Side-chain swaps in a minibinder against Gp39

Target, Gp39: MMGRKCFDKKRIILEDLNFQWEVKKIKKVKNLWNEGTSFKEIVKEVGREEDEVFLLLLHLARKGRIENRVGYIWGMQR

Starting binder: SNKEKVKQWLRDLIEMIRQDEAEGLLTAKTTAEGVSSVEAIIEGVEGDLLSDEELLAKIAKVLKAVREGKAALAAQ

The two are predicted to dock like this:
């Protein structure tokens, strides 16, 4: 039985994705988002799968932990 | 408000899928299928037809199909 990184045991949906995040990585994602960093750049910075990062951002948005921003998912560009 | 935030994120997902196609990372067929799937999710959100678990599962399924489509194209 895997127990170390699985807190919601008996849920075997989306088995190929890791939904657990280190708190420091969550904070890094939030900071990068708030700074206007594009989604693709955030993915590169945190070294996770695109779908894992997208689902984290959606979770944070639904919880009010991040806000809408100029440029939406593309972010601010120079 | 929460419904509108979720719909905004789903529209952004459509744009990501289309950007992947524009970069040559997805076929037109996979792009159309992915976009159609997300549009159906948006309709489900608008109609309050999806539990939180159903919503997340449907979104993750589209993301998985897109990821697999990119991997398959890259393997050609």
């Amino acid at each position: 039985m895997m127990g170390r990184k699985c807190f919601d045991k008996k849920r075997i949906i989306l088995e190929d994705l890791n939904f657990q995040w280190e708190v420091k990585k969550i904070k890094k994602v939030k900071n990068l988002w708030n700074e206007g960093t594009s989604f693709k750049e955030i993915v590169k910075e945190v070294g996770r799968e695109e779908d894992e990062v997208f689902l984290l951002l959606l979770h944070l948005a639904r919880k009010g932990r991040i806000e809408n921003r100029v440029g939406y998912i593309w972010g601010m560009q120079r | 408000s929460n419904k509108e935030k979720v719909k905004q994120w789903l529209r952004d997902l459509i744009e990501m899928i289309r950007q992947d196609e524009a970069e040559g990372l997805l076929t037109a067929k996979t792009t159309a299928e992915g976009v159609s799937s997300v549009e159906a999710i948006i309709e489900g959100v608008e109609g309050d037809l999806l539990s939180d678990e159903e919503l997340l599962a449907k979104i993750a399924k589209v993301l998985k199909a897109v990821r697999e489509g990119k991997a398959a194209l890259a393997a050609q």

All structures and binding outcomes here are computed predictions, not measurements.

Problem 1. True or false: p.Gln8Asn with p.Glu53Lys would cost the binder some binding.

Solution. True, predicted binding is lost. These swaps lie in helices 1 and 3, but neither the start nor the variant docks reliably, so contacts cannot explain why.

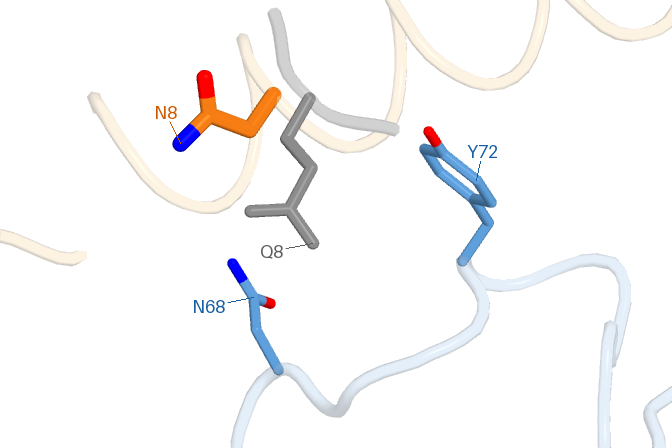
The swap p.Gln8Asn (old side chain gray, new orange) with target Asn68 and Tyr72 (blue). The close-ups each come from a single predicted structure, whose polar contacts are dashed; some don't hold up in repeat predictions, and the text doesn't count them.

Problem 2. Is p.Leu63Val with p.Arg67Gln an upgrade?

Solution. No, a predicted downgrade. Helix 3 gives up some hydrophobic bulk and a positive charge, and its placement remains uncertain.

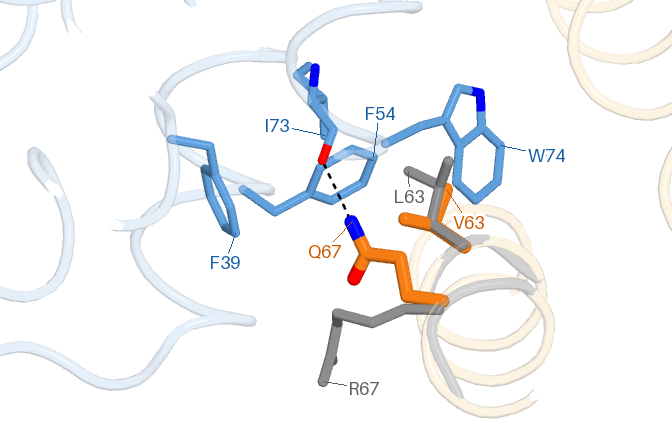
The swaps p.Leu63Val and p.Arg67Gln, old binder overlaid on the new pose, with target Phe39, Phe54, Ile73 and Trp74.

Problem 3. Does the variant with p.Gln8Phe and p.Leu63Met bind more tightly than the start?

Solution. No, modelled binding is essentially unchanged. An aromatic ring in helix 1 and a flexible hydrophobe in helix 3 leave the docking unresolved.

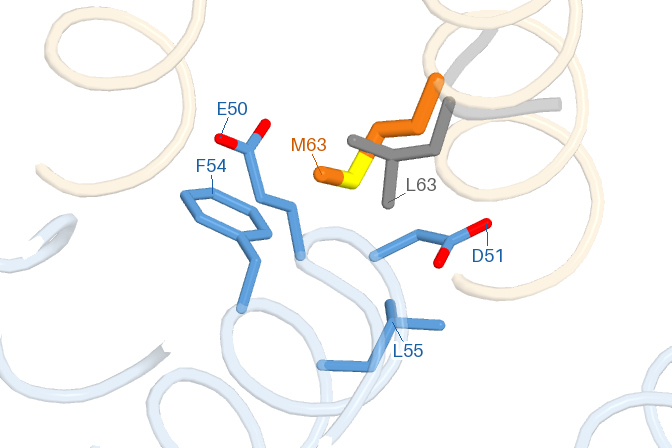
The swap p.Leu63Met with target Glu50, Asp51, Phe54 and Leu55.

Problem 4. Comment on whether p.Asp52Ser with p.Leu63Asp favours or disfavours binding.

Solution. It disfavours predicted binding. Helix 3 loses one carboxylate and gains another in place of a hydrophobe, with no trustworthy contacts to interpret.

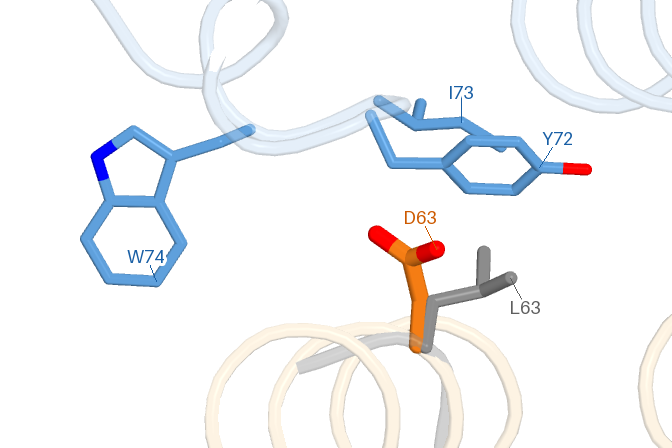
The swap p.Leu63Asp, old binder overlaid on the new pose, with target Tyr72, Ile73 and Trp74.

Problem 5. True or false: p.Met16Thr with p.Asp20Glu would weaken binding.

Solution. True, computed binding falls. Threonine suits helices less well than methionine and might unsettle helix 1, but neither swap is tested alone.

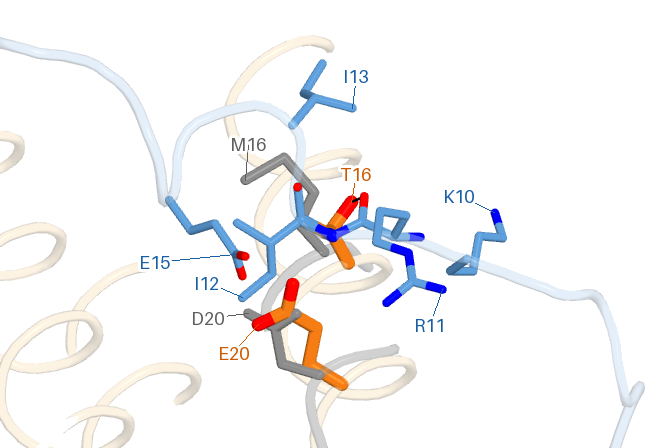
The swaps p.Met16Thr and p.Asp20Glu, old binder overlaid on the new pose, with target Lys10, Arg11, Ile12, Ile13 and Glu15.

Problem 6. Is p.Glu53Arg with p.Leu56Ile an upgrade?

Solution. No, more of a predicted sidegrade. Reversing a charge and reshaping a hydrophobe in helix 3 yields no dependable binding arrangement.

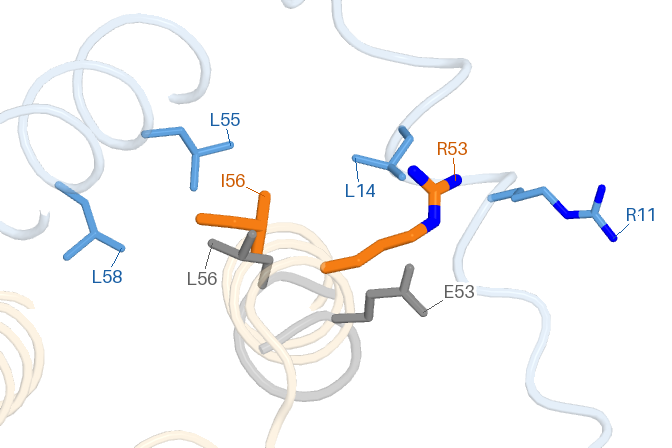
The swaps p.Glu53Arg and p.Leu56Ile with target Arg11, Leu14, Leu55 and Leu58.

Problem 7. Does the variant with p.Lys61Arg and p.Arg67Lys bind more tightly than the start?

Solution. No, expected binding is about the same. Both helix 3 swaps conserve positive charge, and the docking stays doubtful.

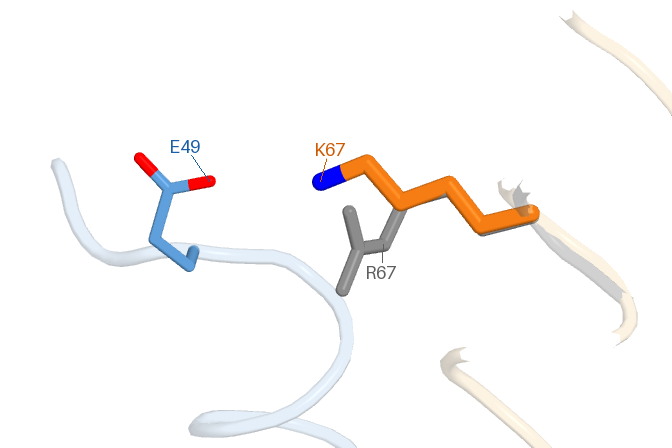
The swap p.Arg67Lys, old binder overlaid on the new pose, with target Glu49.

Problem 8. Comment on whether p.Asn2Leu with p.Ala60Met favours or disfavours binding.

Solution. It disfavours modelled binding. Helices 1 and 3 gain hydrophobic surface, but the geometry is too uncertain to supply a reason.

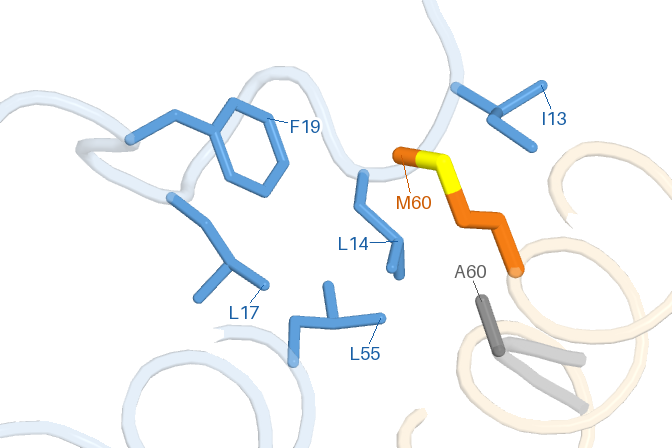
The swap p.Ala60Met with target Ile13, Leu14, Leu17, Phe19 and Leu55.

Problem 9. True or false: p.Asp52Lys with p.Leu63Tyr would cost some binding.

Solution. True, predicted binding drops. With a reversed charge and an added ring, helix 3 still has no clear placement. The start remains the current lead.

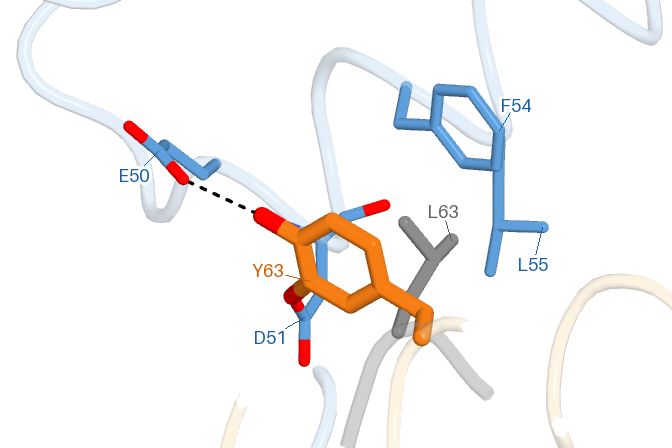
The swap p.Leu63Tyr with target Glu50, Asp51, Phe54 and Leu55.

Problem 10. Is p.Lys5Phe with p.Ile59Thr an upgrade?

Solution. Yes, a large predicted upgrade, and both swaps enter the current lead. The binder now docks convincingly. In helix 1, Phe5 nestles against target Trp33, Ala61, Ile66, Glu67 and Asn68. In helix 3, Thr59 meets target Phe54, Leu55 and Leu58. A ring plausibly suits the first, partly hydrophobic patch better than charged lysine, while the smaller threonine may fit the second more easily than isoleucine. This round cannot separate their contributions.

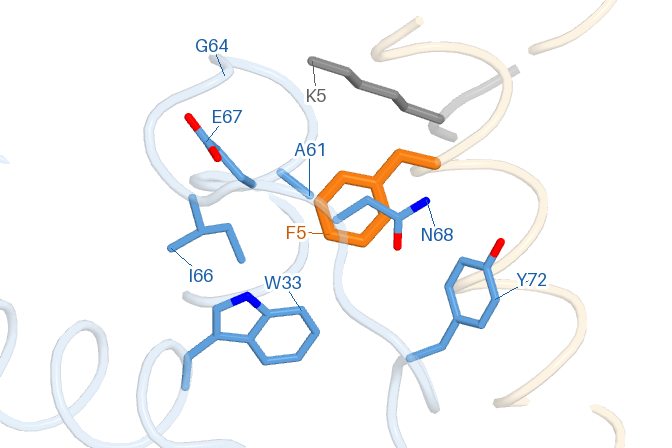
The swap p.Lys5Phe with target Trp33, Ala61, Ile66, Glu67 and Asn68.

Problem 11. Does the variant with p.Gln8Val and p.Leu56Tyr bind more tightly than the current lead?

Solution. No, predicted binding is weaker. Binder position 8 touches target Tyr72 either way. Binder Leu56 rests against target Phe19, Leu55 and His59, whereas tyrosine trades the first two for Leu58 and hydrogen-bonds to His59. That bond may not repay the lost hydrophobic packing, though binder Gln19 also leaves target Trp74.

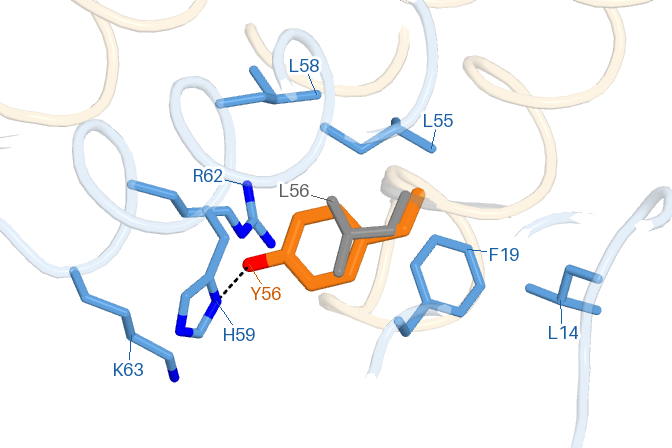
The swap p.Leu56Tyr with target Phe19, Leu55, Leu58 and His59.

Problem 12. Comment on whether p.Trp9Leu with p.Ala60Arg favours or disfavours binding.

Solution. It strongly favours predicted binding, and both swaps join the current lead. In helix 1, Trp9 touches target Trp33, Phe54, Leu57, Leu58 and Ile73, while leucine keeps only Leu58. Binder Ala60 touches target Leu14, Glu15 and Leu55, while arginine lies against Phe19 and Leu55 and hydrogen-bonds to the Leu17 backbone.

Binder Asn2, Leu10 and Glu53 gain contact with target Arg62, Leu58 and Leu14 respectively, although binder Met16 and Gln19 leave target Trp74. Shedding bulk may let the helices settle while arginine adds an anchor, but neither swap can claim the gain alone.

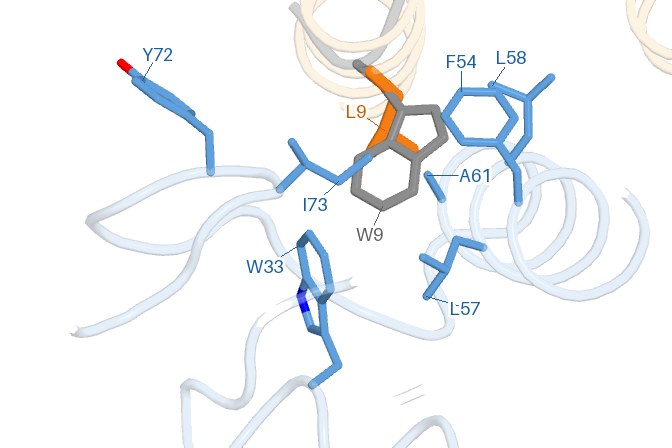
The swap p.Trp9Leu with target Trp33, Phe54, Leu57, Leu58 and Ile73.

Problem 13. True or false: p.Ser51Glu with p.Glu53Ala would cost some binding.

Solution. False; modelled binding is retained, and the current lead stands. Binder loop position 51 only grazes target Arg62 either way. Alanine at 53 loses most of the contact with target Leu14, suggesting that both positions are peripheral.

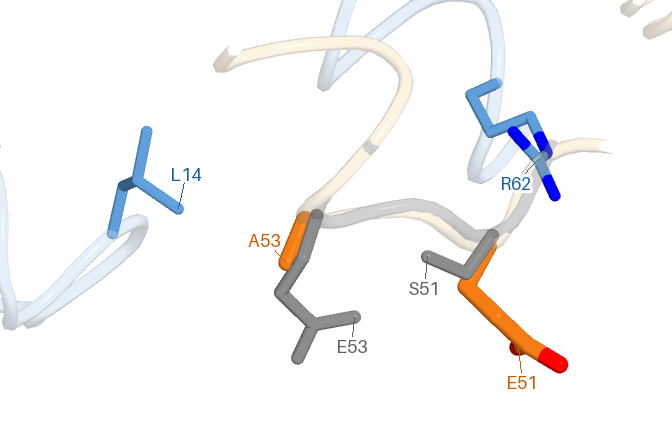
The swaps p.Ser51Glu and p.Glu53Ala with target Leu14 and Arg62.

Problem 14. Is p.Phe5Thr with p.Val6Trp an upgrade?

Solution. No, a predicted sidegrade that is not kept. Binder Thr5 loses target Trp33 but hydrogen-bonds to the target Asn68 backbone. Neighbouring Trp6 keeps valine's contact with target Arg62 but not Ala61. Binder Leu9 now reaches Trp33, which together with the new bond may offset the missing phenyl ring.

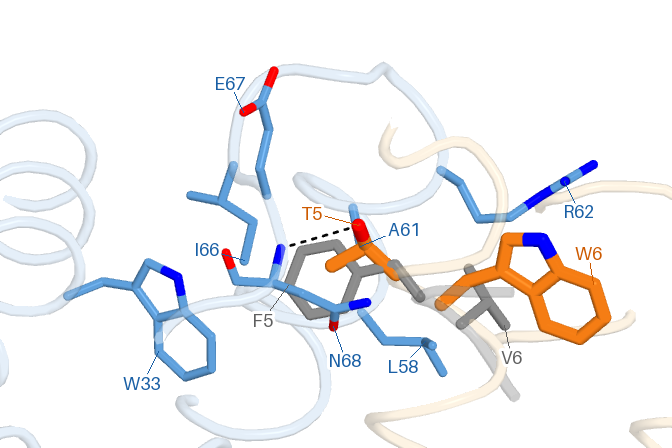
The swaps p.Phe5Thr and p.Val6Trp with target Trp33, Ala61, Arg62 and Asn68.

Problem 15. Does the variant with p.Gly47Asn and p.Asp52Glu bind more tightly than the current lead?

Solution. No, computed binding is essentially unchanged, and neither swap is kept. Position 47 in helix 2 has no lasting target contact. Binder Asp52 forms salt bridges with target Arg62 and Lys63. The longer glutamate keeps the Lys63 bridge and hydrogen-bonds to target His59, apparently an even trade.

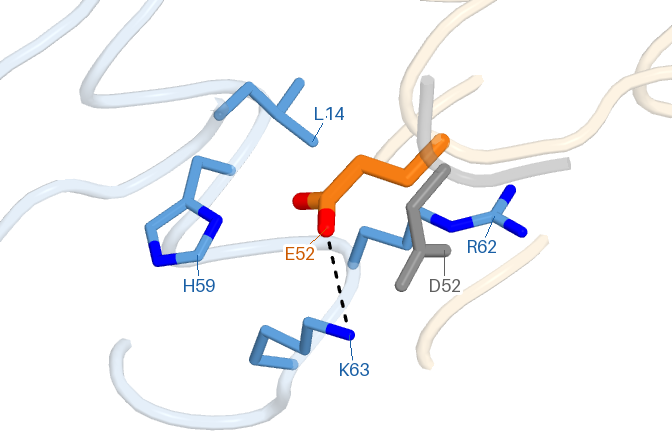
The swap p.Asp52Glu with target His59, Arg62 and Lys63.

Problem 16. Comment on whether p.Phe5Ile with p.Arg67Lys favours or disfavours binding.

Solution. It disfavours predicted binding. Binder Ile5 loses target Trp33 and Ile66, and lacks the hydroxyl that threonine offers. Binder Lys67 pairs with target Glu49, replacing arginine's salt bridges to Glu50 and Asp51. Either change could account for the decline.

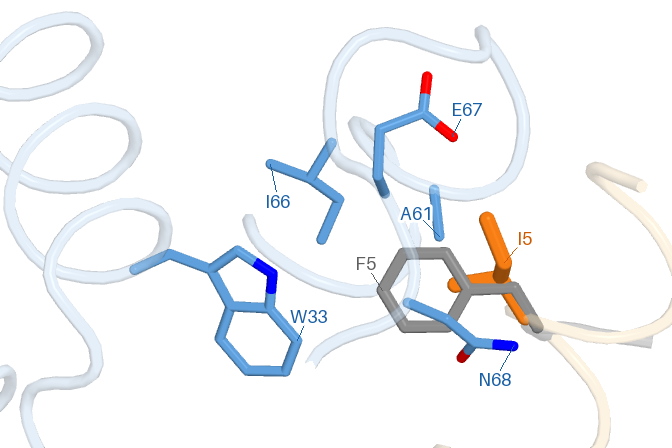
The swap p.Phe5Ile with target Trp33, Ala61, Ile66, Glu67 and Asn68.

The best design overall comes from round 12 and carries p.Lys5Phe, p.Trp9Leu, p.Ile59Thr and p.Ala60Arg. It is predicted to bind far better than the start: SNKEFVKQLLRDLIEMIRQDEAEGLLTAKTTAEGVSSVEAIIEGVEGDLLSDEELLAKTRKVLKAVREGKAALAAQ

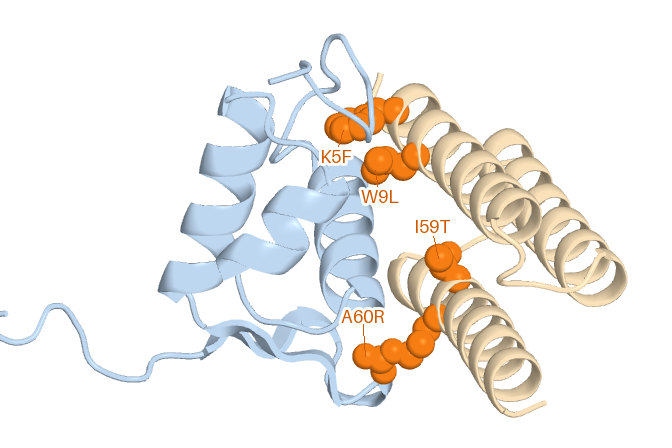
The final complex, with the target pale blue, the binder pale orange and side chains that differ from the start as orange spheres.

The predictions favour a binder whose helices 1 and 3 cover the target's hydrophobic Phe54, Leu55 and Leu58 with modestly sized side chains: Leu9, Leu10, Leu13, Leu56, Thr59 and Leu63. They also favour phenylalanine at binder position 5, against target Trp33 and Ile66, and arginine at 60, reaching the target Leu17 backbone. Complementary charges flank this core, with an acid at binder 52 facing target Arg62 and Lys63, and arginine at 67 facing target Glu50 and Asp51.

Binder positions 47, 51 and 53 appear tolerant. The models argue against bulky aromatics at 9 or 56, and against losing the ring at 5 without compensation. Because every swap comes paired with another, each single-position preference remains an inference.